Researcher: The target is the bacterial RNA-binding protein KhpA, and the binder is a nanobody, each chain numbered sequentially from its first residue.
Target sequence: MQDILSYVIKNIVTTPADVKIEEVIDETGTTTYLVTVNPSDVGRIIGKEGKVIKAIRTIMRVIAIQKGVHVRVSVVSESEDNQNSTPVEEQVAVETEDSLNVEV
Starting nanobody sequence: QVQLVESGGGLVQAGDSLRLSCAASGRTSGNGNWGWFRQALGKEREFVAVILRISGYGYYTDSVKGRFTISRDNAKNTVYLQMNSLKPEDTAVYYCARNDSGGKVVRLDKANFRYWGQGTQVTVSS

The predicted pose of the binder on its target:
């Protein structure tokens, strides 16, 4: 899953070398992928009206359901004040369990 | 070996702030992730926050998001937990913890943290 996410992100951004992905597994086994990109690339990852990040999350959710795991994808920017580094799309990160939406 | 020492706990009123510190002594590799856990009376020790080694991003349990901030000072081998807008439900013993992992995967289960401090009591009265 991380390899697929990394490959997609690196092919969307203008600065692939700045792409970092960290994986956090909580006590329930839910995996969160934290994606850091160059600040100038955040808009490319989100896309107009969030369409790009939503498409990425949809693909990852289908894979997660197939594997019987829960996943979230969050984007972190390095350009802002780090004390305000909440994931840009936290609302989308909570959709990992909904099996009804993975019938794509 | 790494030894962790917490400080900054105490008794405060609801709505107050506290800053916890955790200083490491001994040899640190720089490859570990720093975390804070807490244990309320009669409850299991639970995850509060971790600062990720690579990005420096703070990852938090839902009940403290927007109120707590984890940060680190690598020159002092110290991690901090800034606790704002404290509530009585935040009352617990707070533990600093560290794993010694070099990988990019961080498991938040307490069994994956090798080093622990002694704990510092935080009490929030209404």
């Amino acid at each position: 899953m991380q390899d697929i996410l990394s490959y997609v992100i690196k092919n969307i951004v203008t600065t692939p070398a700045d792409v970092k992905i960290e994986e956090v597994i909580d006590e329930t086994g839910t995996t969160t992928y934290l994606v850091t990109v160059n600040p100038s690339d955040v808009g490319r990852i989100i896309g107009k009206e969030g369409k790009v990040i939503k498409a990425i999350r949809t693909i990852m959710r289908v894979i997660a359901i197939q594997k019987g795991v829960h996943v979230r994808v969050s984007v972190v920017s390095e350009s802002e004040d780090n004390q305000n580094s909440t994931p840009v799309e936290e609302q989308v990160a909570v959709e990992t369990e909904d099996s009804l939406n993975v019938e794509v | 070996q790494v030894q962790l020492v917490e400080s900054g706990g105490g008794l405060v009123q609801a709505g107050d702030s506290l800053r916890l510190s955790c200083a490491a002594s001994g040899r640190t590799s720089g490859n570990g992730n720093w975390g804070w856990f807490r244990q309320a009376l009669g409850k299991e020790r639970e995850f509060v926050a971790v600062i990720l080694r690579i990005s420096g991003y703070g990852y938090y349990t839902d009940s403290v998001k927007g109120r707590f901030t984890i940060s680190r000072d690598n020159a002092k081998n110290t991690v901090y937990l800034q606790m704002n807008s404290l509530k009585p439900e935040d009352t617990a013993v707070y533990y600093c913890a560290r794993n010694d992992s070099g990988g990019k995967v961080v498991r938040l289960d307490k069994a994956n943290f090798r080093y622990w401090g002694q704990g510092t009591q935080v009490t929030v009265s209404s």
All structures and all outcomes discussed here are computed, not measured: they are reasonable guesses from a structure prediction model.

Researcher: What's the likely effect of Leu52His in CDR2 together with Val106Trp and Leu108Trp in CDR3?

Modeller: Likely a loss in binding. In the parent sequence, Leu52 lies against the target's Glu22, Val24 and Leu34, and Leu108 covers Val24, Ile25 and Asp26. Val106 and Leu108 also form backbone-to-backbone hydrogen bonds with the target strand. The model finds no placement it trusts for the variant. Histidine is more polar than leucine and tryptophan much bulkier, which may suit these places poorly, but the three changes can't be separated. The parent stays.

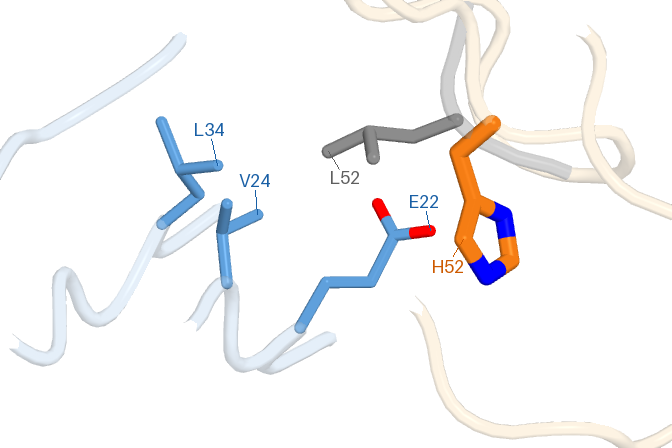
Leu52His on the parent pose, with the old side chain gray, the new one orange and target residues Glu22, Val24 and Leu34 blue. In every panel, a dashed line is a polar contact in that particular model; only those that persist from model to model count as bonds in the text.

Researcher: Is Arg53Lys plus Tyr57Val, both in CDR2, a favourable change for binding the target?

Modeller: Yes, favourable by prediction. Residue 53 only grazes the target's Glu22, as arginine or as lysine, and keeps its positive charge. Tyr57 rests on Leu34 and Val76; Val57 keeps only Val76, and the whole pose moves a little. A small nonpolar side chain plausibly suits Val76, yet the lost Leu34 contact means the contacts don't fully explain the gain. Both substitutions carry forward into the parent sequence.

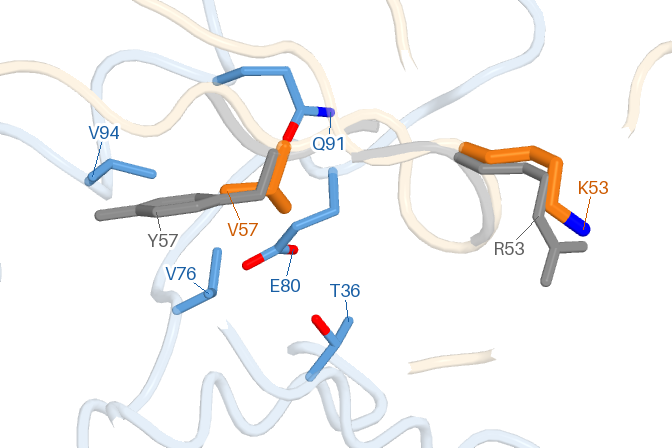
Tyr57Val and Arg53Lys, with the old binder laid onto the new pose near target residues Thr36, Val76, Glu80, Gln91 and Val94.

Researcher: What is Val57Pro, combined with Val105Phe and Val106Met in CDR3, likely to do to binding?

Modeller: Likely diminish it, and by a large margin. In the parent, Val57 touches the target's Val76, Val105 sits on Glu23 and Ile25, and Val106 pairs through its backbone with those same two residues. None of this can be read for the variant, whose placement is uncertain. Proline restricts the backbone and phenylalanine adds bulk; either could disturb the fit, though the design doesn't show which matters. The parent is unchanged.

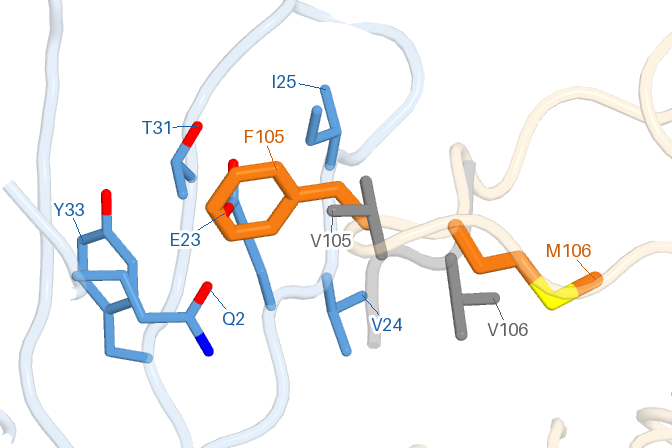
Val105Phe and Val106Met on the parent pose, near target residues Gln2, Glu23, Val24, Ile25, Thr31 and Tyr33.

Researcher: Judge the Lys104Gly, Val106Leu variant in CDR3: does binding to the target drop?

Modeller: No, it is predicted to hold steady. Residue 104 keeps its backbone-to-backbone hydrogen bond with the target's Glu23, and residue 106 keeps its pair with Glu23 and Ile25. These bonds don't depend on side chains, which probably explains the small effect. The pose shifts, and binder Asp109 is no longer close to the like-charged Glu27, with no visible benefit. With nothing gained, neither substitution is kept.

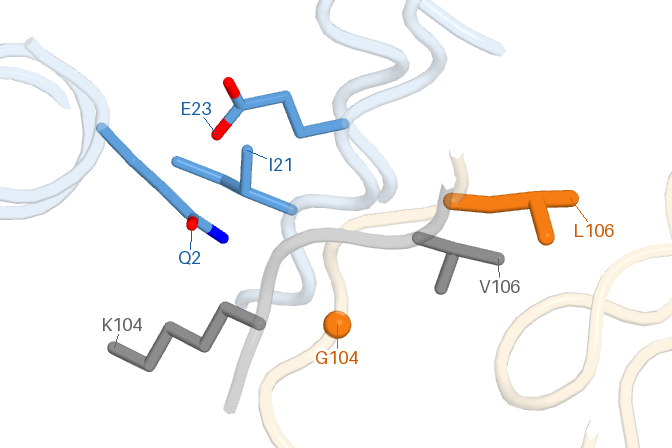
Val106Leu and Lys104Gly beside target residues Gln2, Ile21 and Glu23.

Researcher: What do Leu52Thr, Leu108Lys and Asp109Pro do to affinity for the target?

Modeller: Together they are predicted to reduce it. Thr52 trades nonpolar contact with Glu22, Val24 and Leu34 for a hydrogen bond to Glu22. Lys108 leaves Val24 and Asp26 for the oppositely charged Glu27, giving up its backbone bond with Ile25, and Pro109 reaches nothing steadily. New contacts do appear at Lys53, Ser55 and Val57, but Lys104 loses its backbone bond to Glu23, and Val105 loses Glu23 and Ile25. The new polar contacts probably don't repay the lost nonpolar cover. The parent stays.

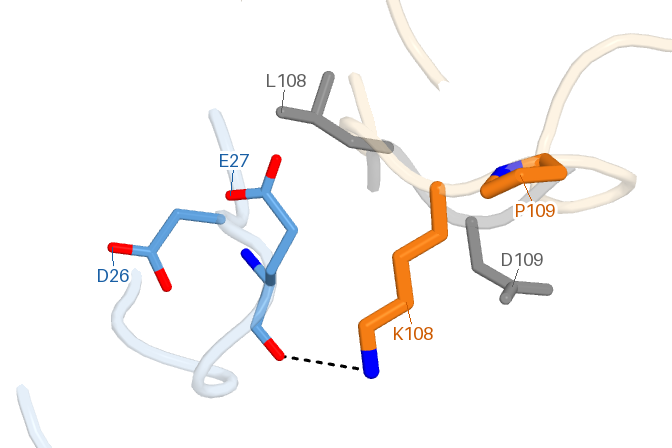
Leu108Lys and Asp109Pro, with the old binder laid onto the new pose near target residues Asp26 and Glu27.

Researcher: What's the likely effect of Ser55Gln and Gly58Asn in CDR2 with Val106Lys in CDR3?

Modeller: Likely a severe loss in binding. Ser55 holds the target's Glu22 with two hydrogen bonds, one from its backbone and one from its side chain. Gly58 has no lasting contact, while Val106 pairs through its backbone with Glu23 and Ile25. The variant has no dependable pose. Glutamine is also polar, so its greater size may be the difficulty at 55, but the other two substitutions could be responsible instead. Nothing is carried forward.

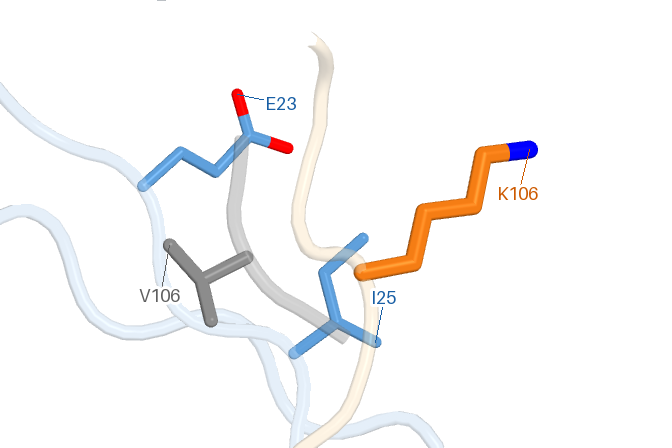
Val106Lys on the parent pose, near target residues Glu23 and Ile25.

Researcher: Is Ile54Val with Tyr59Leu in CDR2 and Val106Leu in CDR3 a favourable change for binding?

Modeller: Yes, the prediction is favourable. Val54 keeps everything Ile54 had: contact with the target's Lys20 and Glu22, and a backbone hydrogen bond to Glu22. Leu59 stays on Val24 but drops Thr32, and Leu106 retains both backbone partners. Elsewhere Val57 regains Leu34, while Lys104 loses its backbone bond to Glu23. Nonpolar leucine plausibly suits Val24, though the credit can't be assigned to one change. All three substitutions join the parent sequence.

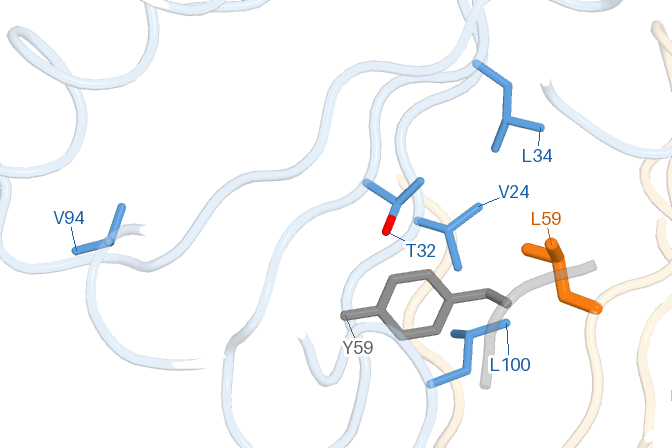
Tyr59Leu beside target residues Val24, Thr32, Leu34, Val94 and Leu100.

Researcher: What are Leu52Glu, Leu59Lys and Lys104Arg likely to do to binding?

Modeller: Likely diminish it greatly. Leu52 covers the target's Glu22, Val24 and Leu34, and Leu59 lies on Val24, whereas Lys104 now just brushes Gln2 and Glu23. The variant can't be placed with confidence. A plausible reason is charge: Glu52 would face the like-charged Glu22, and Lys59 would set a charge against nonpolar Val24. Arg104 merely preserves a positive charge. The parent remains.

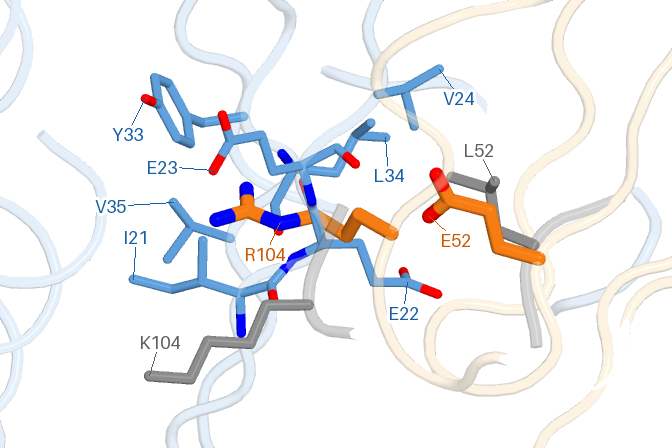
Lys104Arg and Leu52Glu on the parent pose, near target residues Ile21, Glu22, Glu23, Val24, Tyr33, Leu34 and Val35.

Researcher: Judge the variant with Leu52Asn in CDR2 and Arg107Lys plus Lys110Leu in CDR3: does binding drop?

Modeller: Yes, it is predicted to drop sharply. Leu52 again stands to lose its contacts with the target's Glu22, Val24 and Leu34, and Arg107 its contact with Ile25. Lys110 has no steady partner to lose. The variant's own contacts are too uncertain to describe. Polar asparagine is probably a poor stand-in for leucine beside Val24 and Leu34, but the design doesn't isolate it. None of the three is kept.

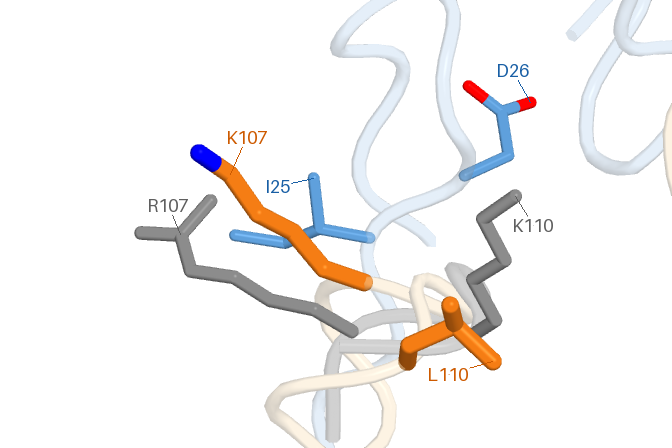
Arg107Lys and Lys110Leu on the parent pose, near target residues Ile25 and Asp26.

Researcher: What do Gly58Leu in CDR2 and Val105Ser in CDR3 do to affinity?

Modeller: The pair is predicted to reduce it. Gly58 has no steady contact, and Leu58 finds only a faint touch on the target's Thr86 and Gln91. Ser105 stays against Glu23 and adds a hydrogen bond to it, but loses Ile25. As the pose shifts, Leu52 also loses Leu34. Serine is smaller and more polar than valine, so the lost nonpolar contact may outweigh the new bond. The parent is retained.

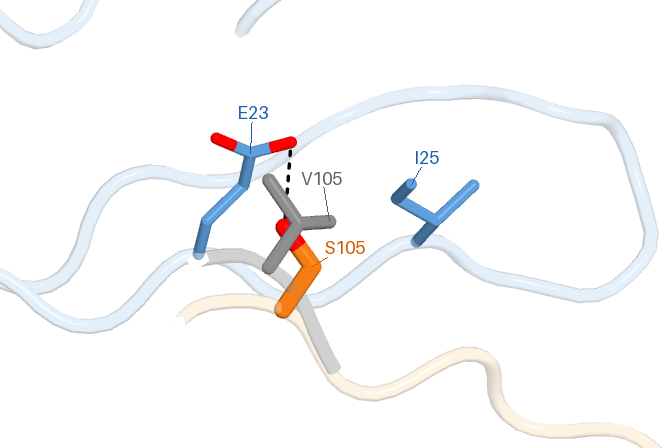
Val105Ser beside target residues Glu23 and Ile25.

Researcher: What's the likely effect of Val57Phe in CDR2 with Arg107Phe and Lys110Asn in CDR3?

Modeller: Likely a loss in binding. Phe57 keeps the target's Leu34 and Val76 but gives up Pro87, which Val57 reaches in the parent. Phe107 stays on Ile25, and residue 110 has no steady contact before or after. The pose shifts, but these contacts account for little of the loss. Added aromatic bulk at 57 or the missing charge at 107 may contribute. The parent keeps Val57, Arg107 and Lys110.

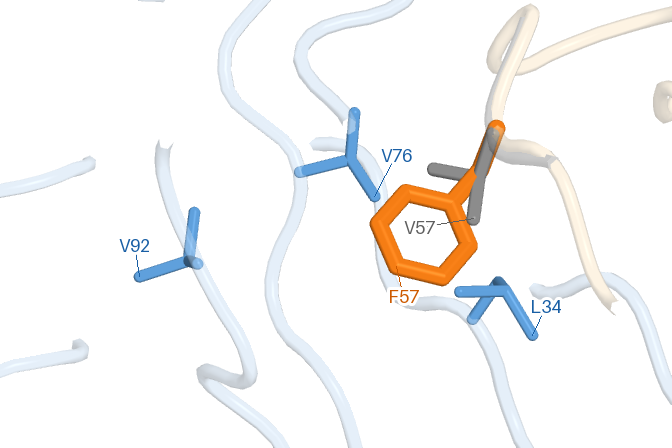
Val57Phe, with the old binder laid onto the new pose near target residues Leu34, Val76 and Val92.

Researcher: Is Ser55Asp, paired with Arg107Lys, a favourable change for binding the target?

Modeller: No, strongly unfavourable by prediction. Ser55 makes backbone and side-chain hydrogen bonds to the target's Glu22, and Arg107 rests on Ile25. No reliable arrangement emerges for the variant. Aspartate would bring a negative charge towards the negative Glu22, a likely source of repulsion. Lysine keeps the charge at 107, yet its share of the loss remains unknown. The parent is unchanged.

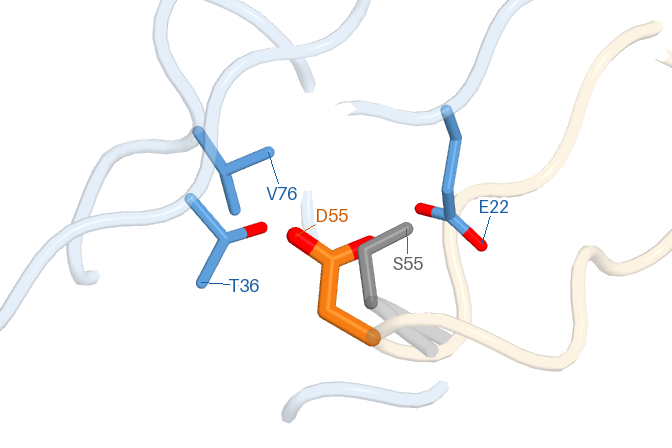
Ser55Asp on the parent pose, near target residues Glu22, Thr36 and Val76.

Researcher: What are Ser55Leu, Leu108Ile and Asp109Phe likely to do to binding?

Modeller: Likely diminish it by a wide margin. In the parent, Ser55 is bonded to the target's Glu22, Leu108 covers Val24 and Asp26 while its backbone pairs with Ile25, and Asp109 lies against Glu27. The model can't settle how the variant sits. Leucine has no polar group with which to replace serine's side-chain hydrogen bond, which may be costly. Isoleucine is still nonpolar, so polarity wouldn't explain any harm at 108. No substitution is carried forward.

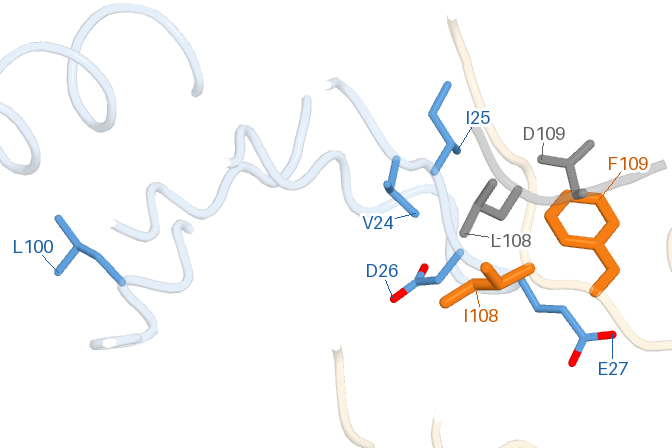
Leu108Ile and Asp109Phe beside target residues Val24, Ile25, Asp26, Glu27 and Leu100.

Researcher: Judge Ile51Val with Leu52Phe, neighbours in CDR2: does binding drop?

Modeller: Yes, a large drop is predicted. Ile51 has no steady target contact, while Leu52 covers the target's Glu22, Val24 and Leu34. The variant's pose is unresolved. Phenylalanine is as nonpolar as the site seems to need, so its larger aromatic ring may be what fits badly. Ile51Val is a mild change, but it isn't tested alone. The parent keeps Ile51 and Leu52.

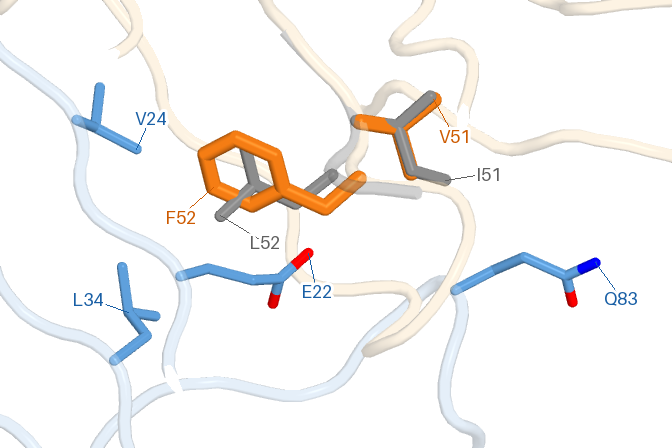
Leu52Phe and Ile51Val on the parent pose, near target residues Glu22, Val24, Leu34 and Gln83.

Researcher: What do Leu52Gly, Val54Ile and Val105Thr do to affinity for the target?

Modeller: They are predicted to reduce it heavily. Gly52 has no side chain to cover the target's Glu22, Val24 and Leu34, probably a serious gap. Val54Ile restores the starting residue at a position touching Lys20 and Glu22, and Val105 sits on Glu23 and Ile25. The variant's contacts are too unsure to say how Ile54 or Thr105 fares. The parent stays.

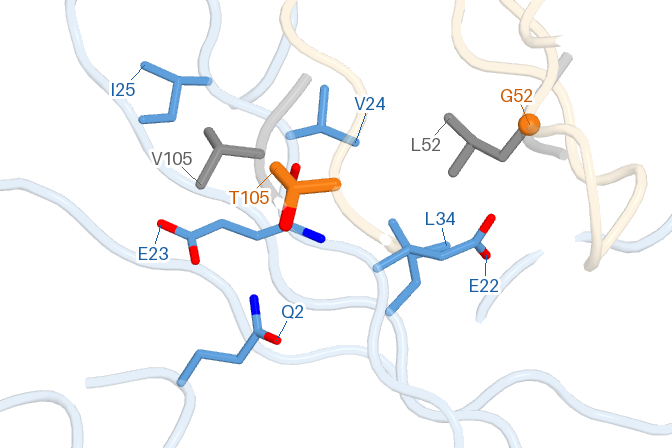
Val105Thr and Leu52Gly on the parent pose, near target residues Gln2, Glu22, Glu23, Val24, Ile25 and Leu34.

Researcher: What's the likely effect of Thr28Ile in CDR1 with Gly103Ser and Lys104Leu in CDR3?

Modeller: Likely a gain in binding. The visible change is at 104: lysine only skims the target's Gln2 and Glu23, whereas Leu104 lies along Lys20, Ile21 and Glu22 and forms a backbone-to-backbone hydrogen bond with Glu23. Leucine's nonpolar surface plausibly suits Ile21. Residues 28 and 103 have no steady contact before or after, so their part is unclear. The shift costs Val57 its hold on Val76 and Val105 its hold on Ile25. All three substitutions enter the parent sequence.

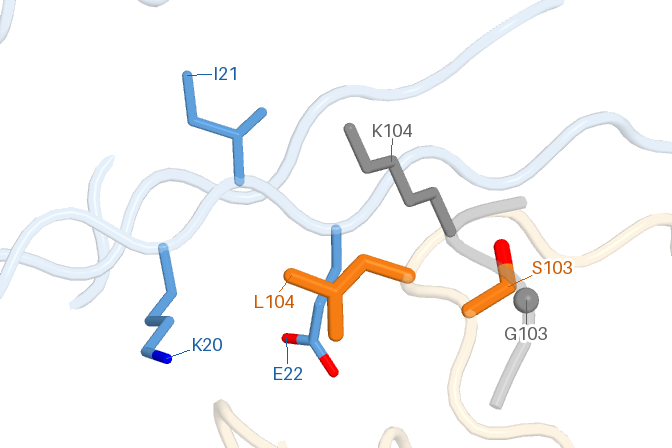
Lys104Leu and Gly103Ser, with the old binder laid onto the new pose near target residues Lys20, Ile21 and Glu22.

Researcher: Is Ser55Met with Leu108Tyr a favourable change for binding?

Modeller: No, very unfavourable by prediction. Ser55 now touches the target's Val76 as well as making its two hydrogen bonds to Glu22. Leu108 covers Val24 and Asp26, with a backbone bond to Ile25. The variant yields no trustworthy pose. Methionine is larger and can't reproduce serine's hydroxyl bond, while tyrosine brings an aromatic ring and a polar group; either could hurt. The parent is kept.

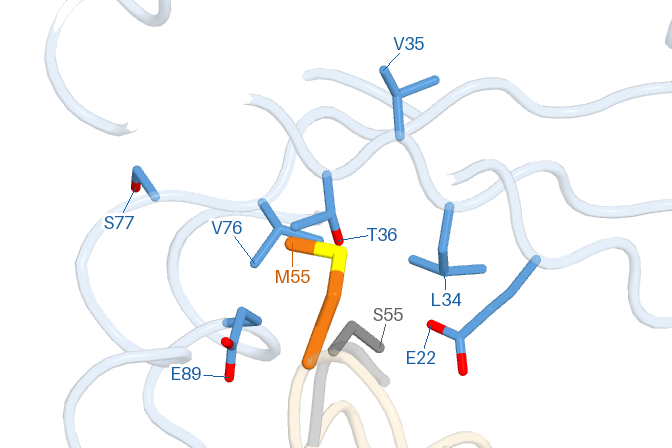
Ser55Met on the parent pose, near target residues Glu22, Leu34, Val35, Thr36, Val76, Ser77 and Glu89.

Researcher: What are Gly102Pro and Val105Thr, both in CDR3, likely to do to binding?

Modeller: Likely enhance it. Thr105 keeps Val105's contact with the target's Glu23 and adds a hydrogen bond to it, a reasonable match for a charged residue. Ser105 makes that bond too in its losing design, but there Ile25 is given up; here the parent has already lost Ile25. Residue 102 has no steady contact either way, so any help from proline is unexplained. Both substitutions carry forward.

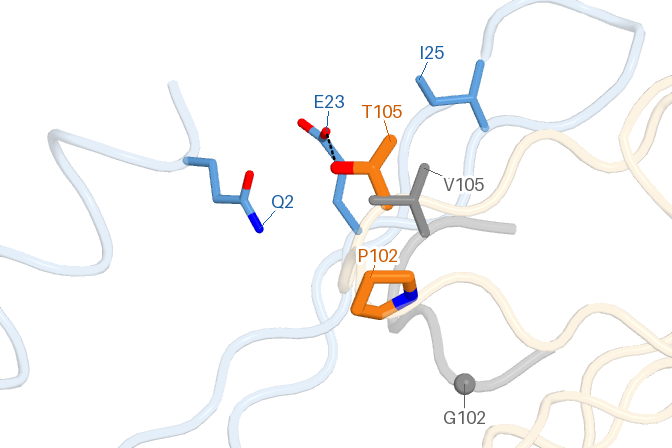
Val105Thr and Gly102Pro beside target residues Gln2, Glu23 and Ile25.

Researcher: Which sequence is the overall best?

Modeller: The one that includes this last pair, predicted to bind far better than the starting nanobody. It carries Thr28Ile, Arg53Lys, Ile54Val, Tyr57Val, Tyr59Leu, Gly102Pro, Gly103Ser, Lys104Leu, Val105Thr and Val106Leu.
Final nanobody sequence: QVQLVESGGGLVQAGDSLRLSCAASGRISGNGNWGWFRQALGKEREFVAVILKVSGVGLYTDSVKGRFTISRDNAKNTVYLQMNSLKPEDTAVYYCARNDSPSLTLRLDKANFRYWGQGTQVTVSS

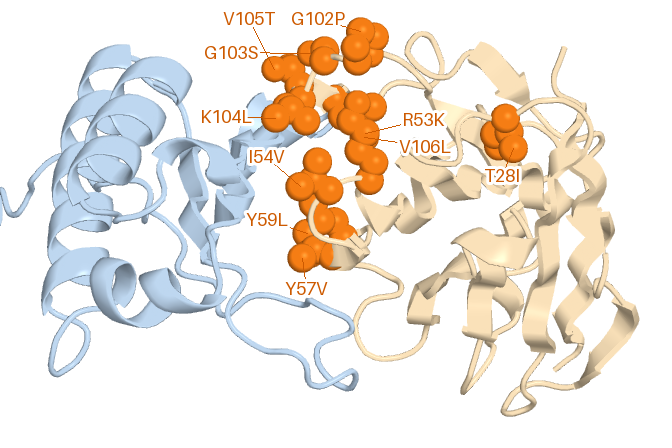
The final complex, with the target pale blue, the binder pale orange and the side chains that differ from the start shown as orange spheres.

Researcher: What does this target want from a binder?

Modeller: The predictions favor a mostly nonpolar surface laid along the target strand from Lys20 to Asp26, reinforced by hydrogen bonds. Leu52 and Leu108 look like anchors: every design that replaces either one is predicted to lose, whatever the newcomer's size or polarity. Those losses always come with other changes, so the evidence is consistent rather than conclusive.

Position 55 favors a small polar serine bonded to Glu22; larger, acidic and nonpolar replacements all sit in heavily losing designs. Modest nonpolar side chains appear in the gains at 54, 57 and 59, and leucine at 104 has the clearest new contacts. At 105, threonine can bond to Glu23, but it appears in one losing design and one winning one, so its value seems to depend on its surroundings. At 106, the backbone pairing matters most visibly; leucine is tolerated, while tryptophan, methionine and lysine appear only in losses. Arg107 is best left alone on present evidence.

What to avoid is added negative charge near Glu22 and Glu23, and bulk or polarity where leucine already covers Val24 and Leu34. The gains involving 28, 102 and 103 come without steady contacts there, so they offer no firm chemical rule.